# Nanobody substitutions at a carrier domain interface

The target is a carrier domain-containing protein from Enterobacterales.

Target sequence: MENNMMPGSALSSDLQLIRGELYAMLAYRLGRKKADIAGRLNLAADLYVDSLDWVEIEIGVAETFGVELKENDVASMQTVDDLLRFLVEALDAQRFNGK

Starting nanobody, numbered sequentially along the chain: QVQLQESGGGLVQPGGSLRLSCAASGTIFGRNIAGWYRQAPGKERELVASIARSGGINYAESVEGRFTISRDNVKNTLYLQMNSLKPEDTAMYYCRDVHARSWGQGTQVTVSS

Computed backbone of the complex, before any changes:
Amino acid sequence: MENNMMPGSALSSDLQLIRGELYAMLAYRLGRKKADIAGRLNLAADLYVDSLDWVEIEIGVAETFGVELKENDVASMQTVDDLLRFLVEALDAQRFNGK
Amino acid sequence: QVQLQESGGGLVQPGGSLRLSCAASGTIFGRNIAGWYRQAPGKERELVASIARSGGINYAESVEGRFTISRDNVKNTLYLQMNSLKPEDTAMYYCRDVHARSWGQGTQVTVSS
Repeated sequence: MENNMMPGSALSSDLQLIRGELYAMLAYRLGRKKADIAGRLNLAADLYVDSLDWVEIEIGVAETFGVELKENDVASMQTVDDLLRFLVEALDAQRFNGK
Repeated sequence: QVQLQESGGGLVQPGGSLRLSCAASGTIFGRNIAGWYRQAPGKERELVASIARSGGINYAESVEGRFTISRDNVKNTLYLQMNSLKPEDTAMYYCRDVHARSWGQGTQVTVSS
């Protein structure tokens, strides 16, 4: 059973790509091992992300995915899975707009 | 539209090496997350390696240390250098970026003594 991760979407073939790069980016920016990143972890409570770390994450997301995190988006995110879901949706929107 | 063409597969002995190439049109590898997947008979397609816009790289644990993903932005080509090949690396290999809408034909890698 997946860790309360959203069920596979029409982008299931891309989910592995997005998750892998997200976990690698978070591990790099937060000084963790990639194996220690999991979708269920709370960014603040489990990974100790503070306001300076959020600046690093916003930069990393833009550099890694070409996606901008906005203040309203960040305010609603608690877990790594919240961030993953946002990325999947944002990249999916870019894909259809590029048709 | 994105079009991808994999090449470079073949038959090789265990311990051997191959370099896979993926030529793209309709996308620019340097602007998107891109990666290599593989699919062995009777198994699901799995991510093997990926490279992000920033150049950040992720490998599946089973290939780390043996495979190297790279990108040539001048040629718009994605590569997978596969060293120390094992029979379990036998699969059809596919490249893909995050905006592709279909899979290519792939390139077969067969590692057999």

All structures and effects on binding described here come from computation, not from measurement.

## The CDR loops and the target's charged residues

The first mutant, S50M/S54L/R101K, is predicted to be severely damaging. In the starting binder, Ser50 hydrogen-bonds to target Glu21, Ser54 pairs its backbone with that of target Glu63, and Arg101 bonds to the backbone of target Arg95. The mutant cannot be placed reliably on the target. Removing the Ser50 hydroxyl is one plausible cause, though no substitution is isolated. The starting sequence remains the working design.

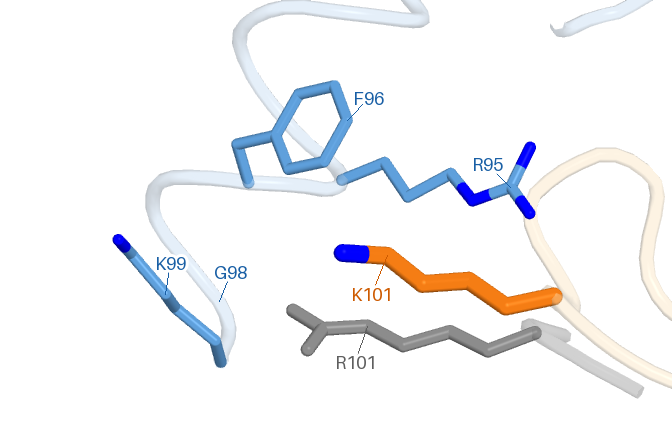
R101K laid onto the earlier pose near target Arg95 and Phe96, with the old side chain gray, the new one orange and target residues blue. Dashes in these pictures mark polar contacts in a single prediction; a bond that most other predictions lack is treated as absent in the text.

I33V/G56R has lower predicted affinity. Binder Ile33 rests against target Leu17, Glu21 and Phe65, while binder Gly56 only grazes that glutamate. The mutant trims one side chain and adds a long, charged one, but with no dependable model of the complex, their effects cannot be separated.

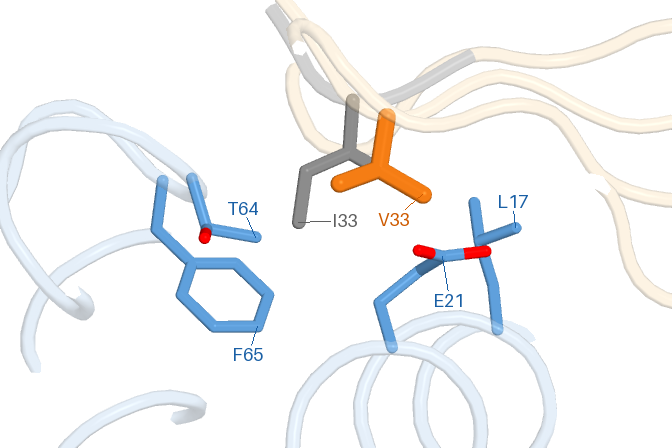
I33V beside target Leu17, Glu21, Thr64 and Phe65.

N58D is predicted to be damaging. Binder Asn58 lies against target Gly20 and hydrogen-bonds to target Lys34. Aspartate might seem a natural partner for lysine, but target Glu21 is also nearby and could repel it. This is only an inference, since the mutant's placement is uncertain.

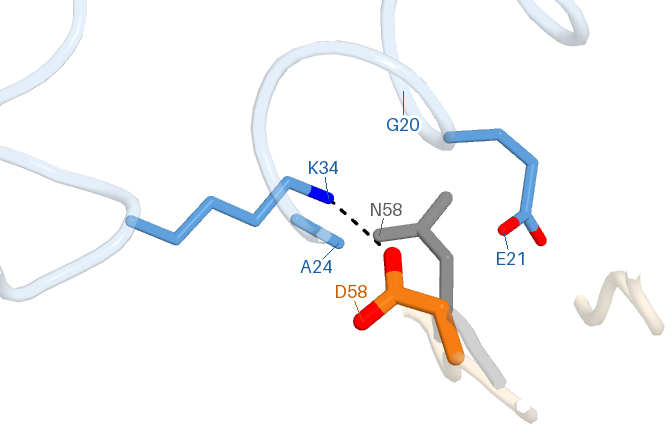
N58D with target Gly20, Glu21, Ala24 and Lys34.

For S50Y/Y59N/R96E, predicted affinity is much lower, and no convincing complex emerges. Binder Tyr59 has little contact to lose. However, a bulky ring replaces the serine bonded to target Glu21, and binder Arg96, which forms a salt bridge with target Asp14, has its charge reversed. Either crowding or repulsion could account for the loss.

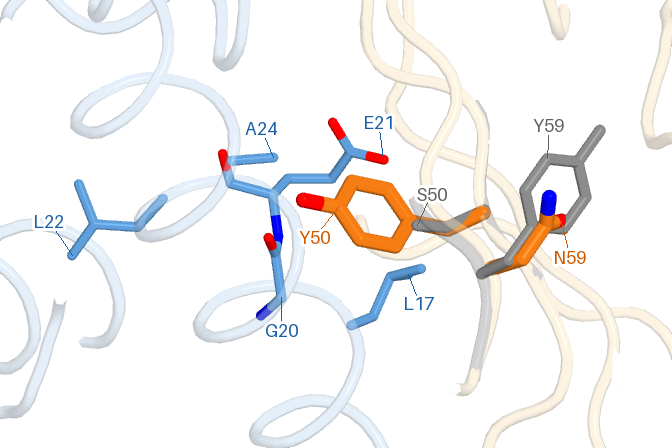
S50Y/Y59N laid onto the earlier pose, near target Leu17, Gly20, Glu21 and Ala24.

## The surface around target Glu21 and Glu63

G56H/N58L/H99M is predicted to be advantageous and becomes the working design. Binder His56 makes a hydrogen bond to target Glu21 that glycine did not. Binder Leu58 gives up the hydrogen bond to target Lys34 but spreads across target Gly20, Glu21, Ala24 and Lys34; small glycine and alanine residues leave a shallow helix surface that may suit leucine. In CDR3, Met99 loses the histidine's bond to target Gln94 and gains contact with target Leu91. Backbone hydrogen bonds also appear from binder Arg53 to target Thr64 and from binder Val98 to target Arg95. The credit belongs to the substitutions as a group.

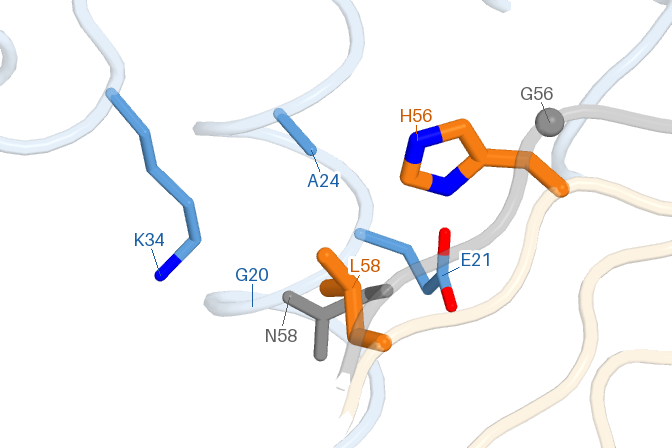
G56H/N58L beside target Gly20, Glu21, Ala24 and Lys34.

With S54N, predicted affinity is higher, and the substitution is carried forward. Like serine, binder Asn54 lies against target Glu63 and shares a backbone hydrogen bond with it. The contacts are unchanged and do not explain the gain.

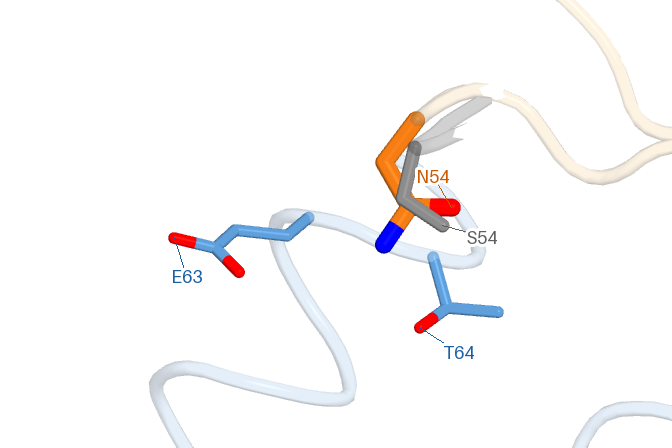
S54N next to target Glu63 and Thr64.

N54Y/L58T/A100Q is predicted to be highly damaging, and its binding geometry is unresolved. Threonine probably covers less of the surface around target Gly20 and Ala24 than leucine does, and tyrosine may disturb the backbone pairing with target Glu63. Binder Ala100 only brushes target Arg95, so its role is harder to judge.

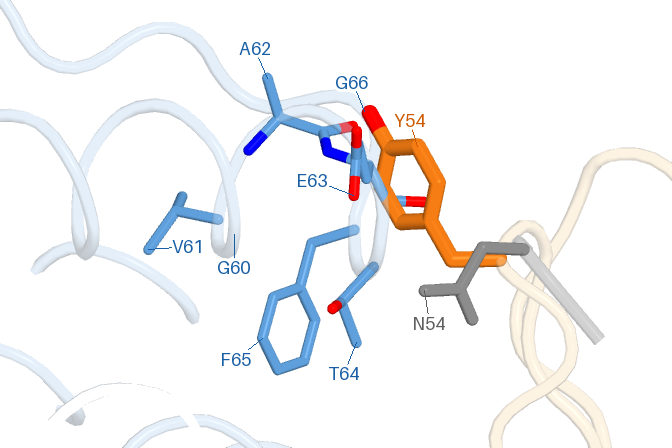
N54Y laid onto the earlier pose, with target residues Gly60 through Gly66.

Predicted affinity is far lower for I33F/R101K. Binder Ile33 sits among target Leu17, Glu21 and Phe65, where a phenyl ring may not fit. Lysine retains the charge of binder Arg101 but might not reproduce its bond to the backbone of target Arg95. There is no reliable complex in which to check either idea.

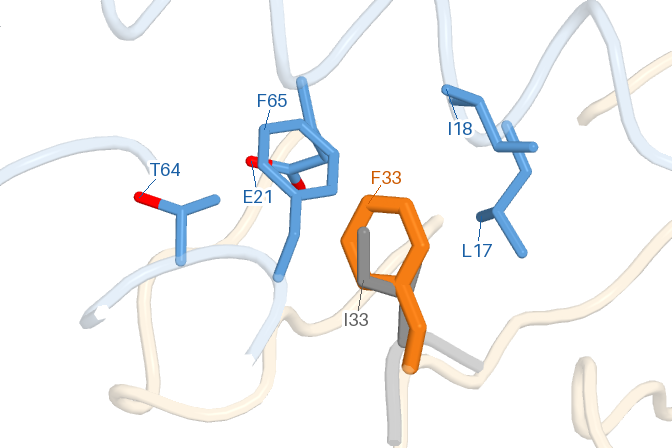
I33F among target Leu17, Ile18, Glu21, Thr64 and Phe65.

L58R is predicted to be strongly damaging. The arginine hydrogen-bonds to the backbone of target Gly20, but it loses leucine's contact with target Ala24 and brings a positive charge close to target Lys34. Packing between binder Ser50 and target Glu21 is lost too. Repulsion and poorer fit apparently outweigh the new bond. Taken with N58D, this suggests that neither charge suits the position.

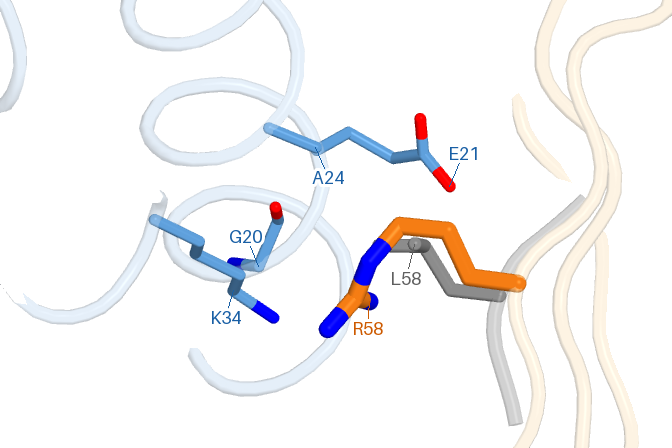
L58R with target Gly20, Glu21, Ala24 and Lys34.

G35V/A52Q/H56I gives much lower predicted affinity and no trustworthy arrangement of the two proteins. Isoleucine cannot replace the side-chain hydrogen bonding of binder His56, a partner of target Glu21. The other substitutions add bulk where space may be limited: binder Gly35 lies at the edge of target Leu17, and binder Ala52 against target Glu21 and Thr64.

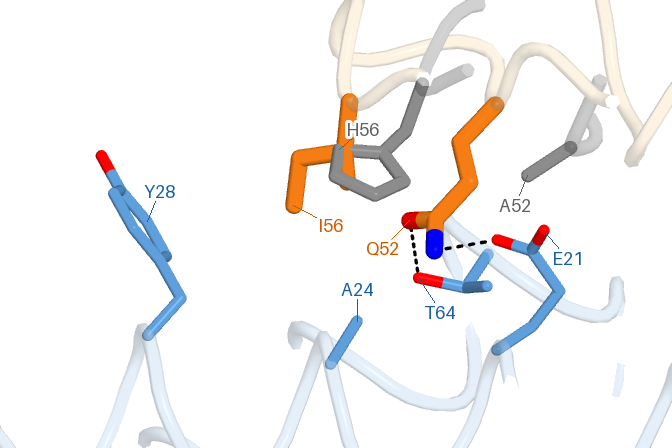
A52Q/H56I near target Glu21, Ala24, Tyr28 and Thr64.

## CDR1 and CDR3

I33V/A100V is predicted to be advantageous, and both substitutions join the working design. Binder Val33 keeps the hydrophobic contacts with target Leu17 and Phe65 but no longer reaches target Glu21. Binder Val100, like alanine, hardly meets target Arg95, while nearby binder Val98 gains contact with target Ile18. A subtle resettling of the loops may be responsible. I33V also appeared in the damaging I33V/G56R mutant, so that loss may reflect G56R or the different background; I33V is not examined alone in either case.

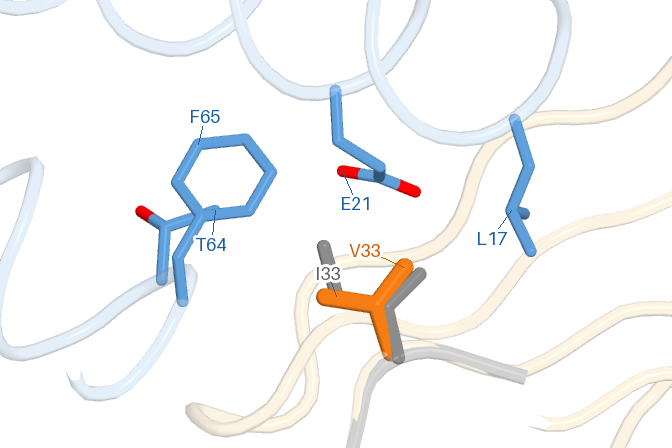
I33V with target Leu17, Glu21, Thr64 and Phe65.

For D97I/R101E, predicted affinity is lower. Binder Glu101 replaces a like-charge approach to target Arg95 with a salt bridge, though it loses contact with target Phe96. Binder position 97 stays at the fringe of target Asp14. Elsewhere, binder Ser50 and Met99 gain contacts, but binder Tyr37 loses its hold on target Gln16 and Leu17, and binder Arg53 its packing with target Thr64. An attractive local pairing can thus accompany a poorer interface overall.

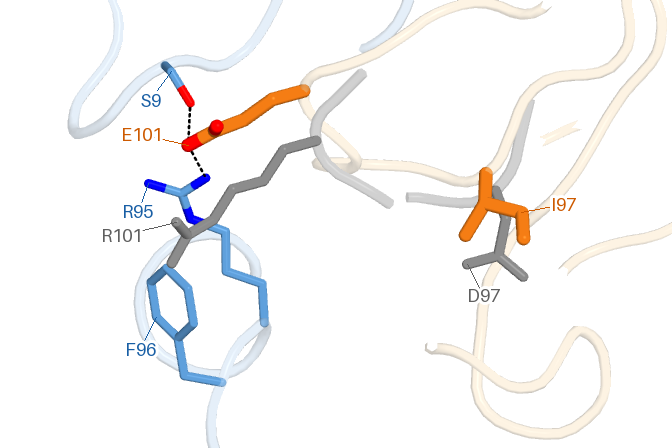
D97I/R101E with target Ser9, Arg95 and Phe96.

N32K is predicted to be tolerated, with essentially no change, and is not retained. Binder Asn32 has no persistent target contact, whereas lysine hydrogen-bonds to target Gln94 and the backbone of target Phe65 and Gly66, and touches target Leu91. The cost of ordering and desolvating a flexible, charged side chain may cancel these gains.

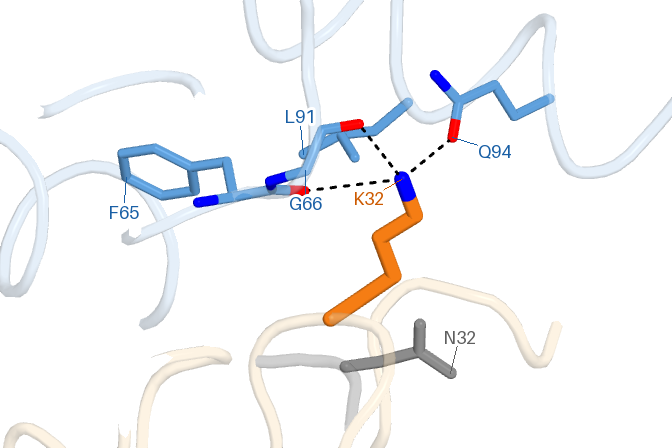
N32K near target Phe65, Gly66, Leu91 and Gln94.

## The CDR2 turn and the CDR3 edge

A52N/N54Q is predicted to be severely damaging. Binder Asn52 gains a hydrogen bond to target Glu21, but binder His56 loses its own. Binder Gln54 still bonds to the backbone of target Glu63, though no longer through its main chain, and the backbone pairing of binder Arg53 with target Thr64 disappears. The loop seems to shift out of alignment.

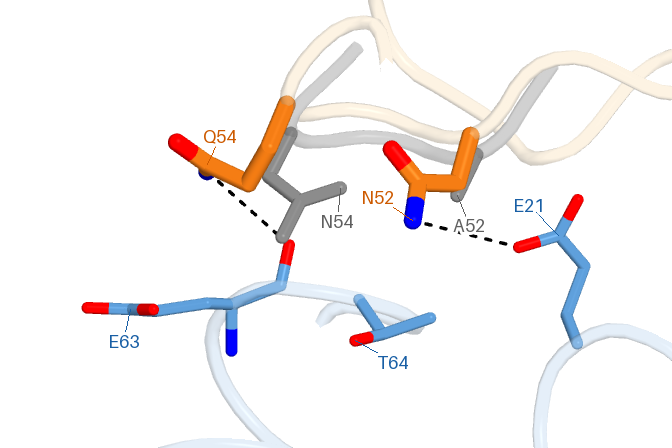
A52N/N54Q beside target Glu21, Glu63 and Thr64.

R101E alone leaves predicted affinity about the same, and the working design keeps arginine. Glutamate removes the like-charge approach to target Arg95, but here it forms no salt bridge and gives up contact with target Phe96. Its neutral effect points to D97I, alone or in combination, as the source of the loss in D97I/R101E.

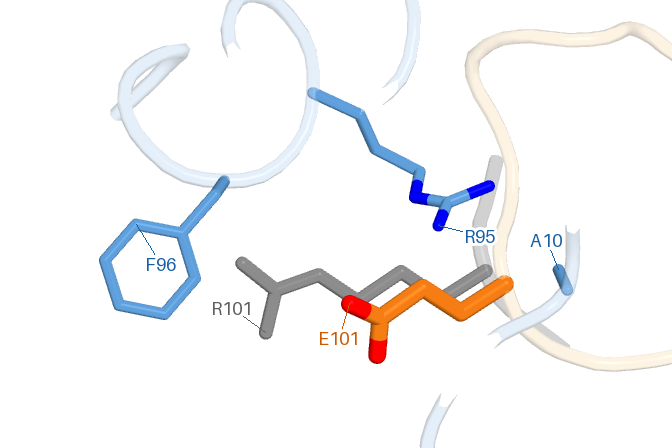
R101E with target Ala10, Arg95 and Phe96.

M99W/R101W has lower predicted affinity. Binder Trp99 stays against target Gln94 and Arg95 but exchanges target Leu91 for target Gly98. Binder Trp101 keeps contact with target Arg95 and Phe96 and extends to target Ala10. Losing the hydrophobic contact with the leucine may matter more than the added reach, although either tryptophan could be responsible.

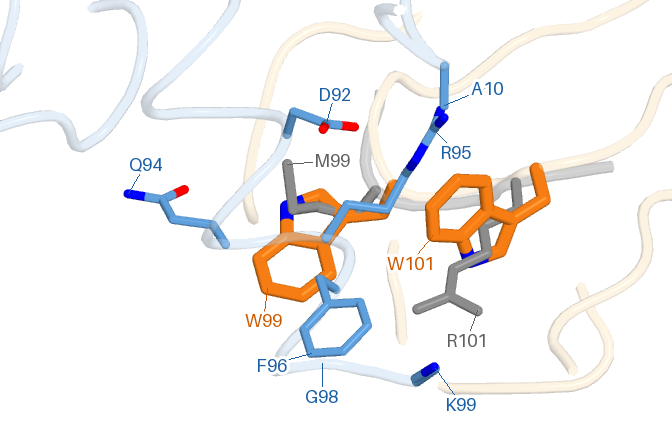
M99W/R101W near target Ala10, Gln94, Arg95, Phe96 and Gly98.

## CDR2 between target Glu21 and Thr64

S50F/N54A is predicted to be highly damaging, and the mutant has no well-defined position on the target. Phenylalanine cannot make the serine's hydrogen bond to target Glu21, and alanine removes the asparagine favored beside target Glu63. Methionine, tyrosine and phenylalanine at binder position 50 all accompany large losses. This suggests a need for a small polar residue, though each comes with other substitutions.

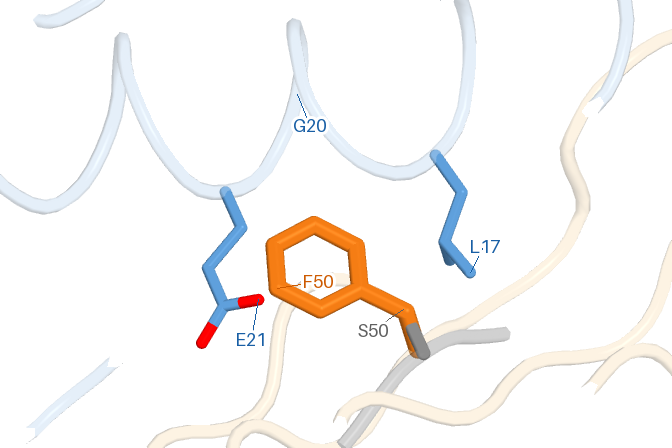
S50F beside target Leu17, Gly20 and Glu21.

With I51H/R53Y, predicted affinity is much lower. Binder Arg53 lies along target Glu63, Thr64 and Gly66 and pairs its backbone with the threonine, whereas Tyr53 makes no lasting contact. Binder position 51 only skims target Glu21 before and after. The loss at position 53 is the likelier cause, although histidine could also disturb the loop's support.

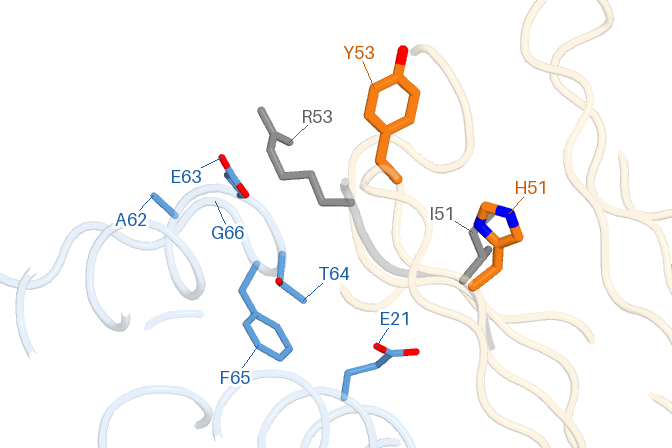
I51H/R53Y with target Glu21 and Ala62 through Gly66.

A52N alone is predicted to be strongly damaging. Asparagine keeps alanine's contacts and adds a hydrogen bond to target Glu21, but binder His56 again loses its bond to that residue. The backbone pairings of binder Arg53 with target Thr64 and binder Asn54 with target Glu63 also break. A52N is therefore sufficient for a large loss without N54Q, probably because the bigger side chain displaces the loop.

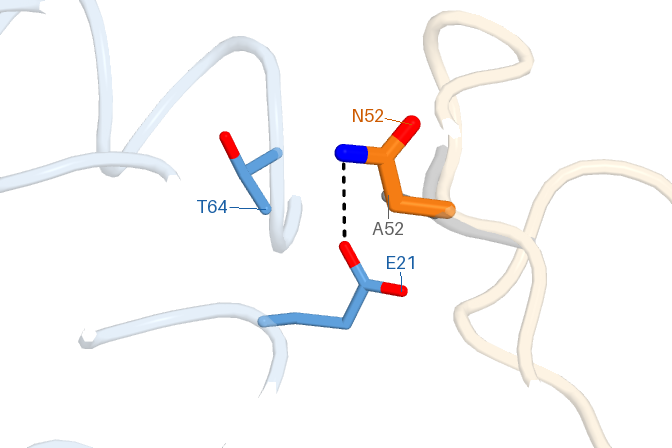
A52N next to target Glu21 and Thr64.

## The whole interface

The best design is I33V/S54N/G56H/N58L/H99M/A100V. Its predicted affinity is much higher than that of the starting nanobody, and its interface is modelled with confidence.

Final sequence: QVQLQESGGGLVQPGGSLRLSCAASGTIFGRNVAGWYRQAPGKERELVASIARNGHILYAESVEGRFTISRDNVKNTLYLQMNSLKPEDTAMYYCRDVMVRSWGQGTQVTVSS

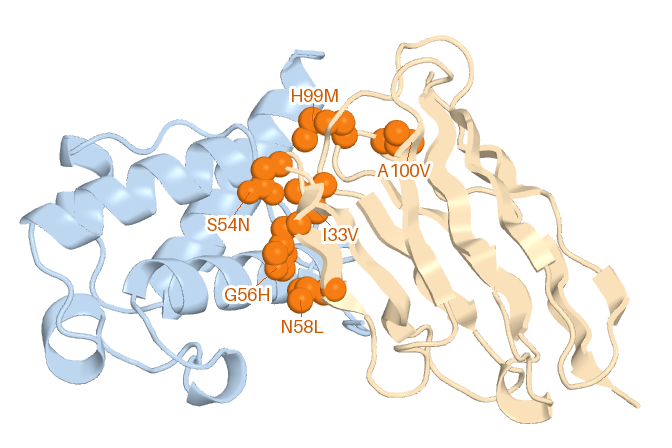
The final complex, with the target pale blue, the binder pale orange and the side chains that differ from the start as orange spheres.

Against this target, the predictions favor a closely fitted CDR2. Binder Ser50 and His56 supply hydrogen bonds to target Glu21, and a small Ala52 appears to let binder Arg53 and Asn54 pair their backbones with target Thr64 and Glu63. Asparagine is preferred to serine at binder position 54, and an uncharged, hydrophobic leucine suits position 58, over target Gly20 and Ala24.

Beyond CDR2, the favored design uses moderately sized hydrophobic side chains: binder Val33 against target Leu17 and Phe65, binder Val98 against target Leu17 and Ile18, and binder Met99 against target Leu91. It retains the salt bridge from binder Arg96 to target Asp14, along with the framework contacts of binder Tyr37, Leu47 and Trp103. Lysine at binder position 32 and glutamate at 101 are tolerated without benefit.

The predictions argue most directly against asparagine at binder position 52 and charge at 58. Less certainly, because the evidence comes from combined substitutions, they disfavor bulky residues at 50, large aromatic rings at 33, 53 and 99, and isoleucine in place of binder Asp97. Above all, they favor preserving the fit of CDR2 over adding a hydrogen bond that disturbs it.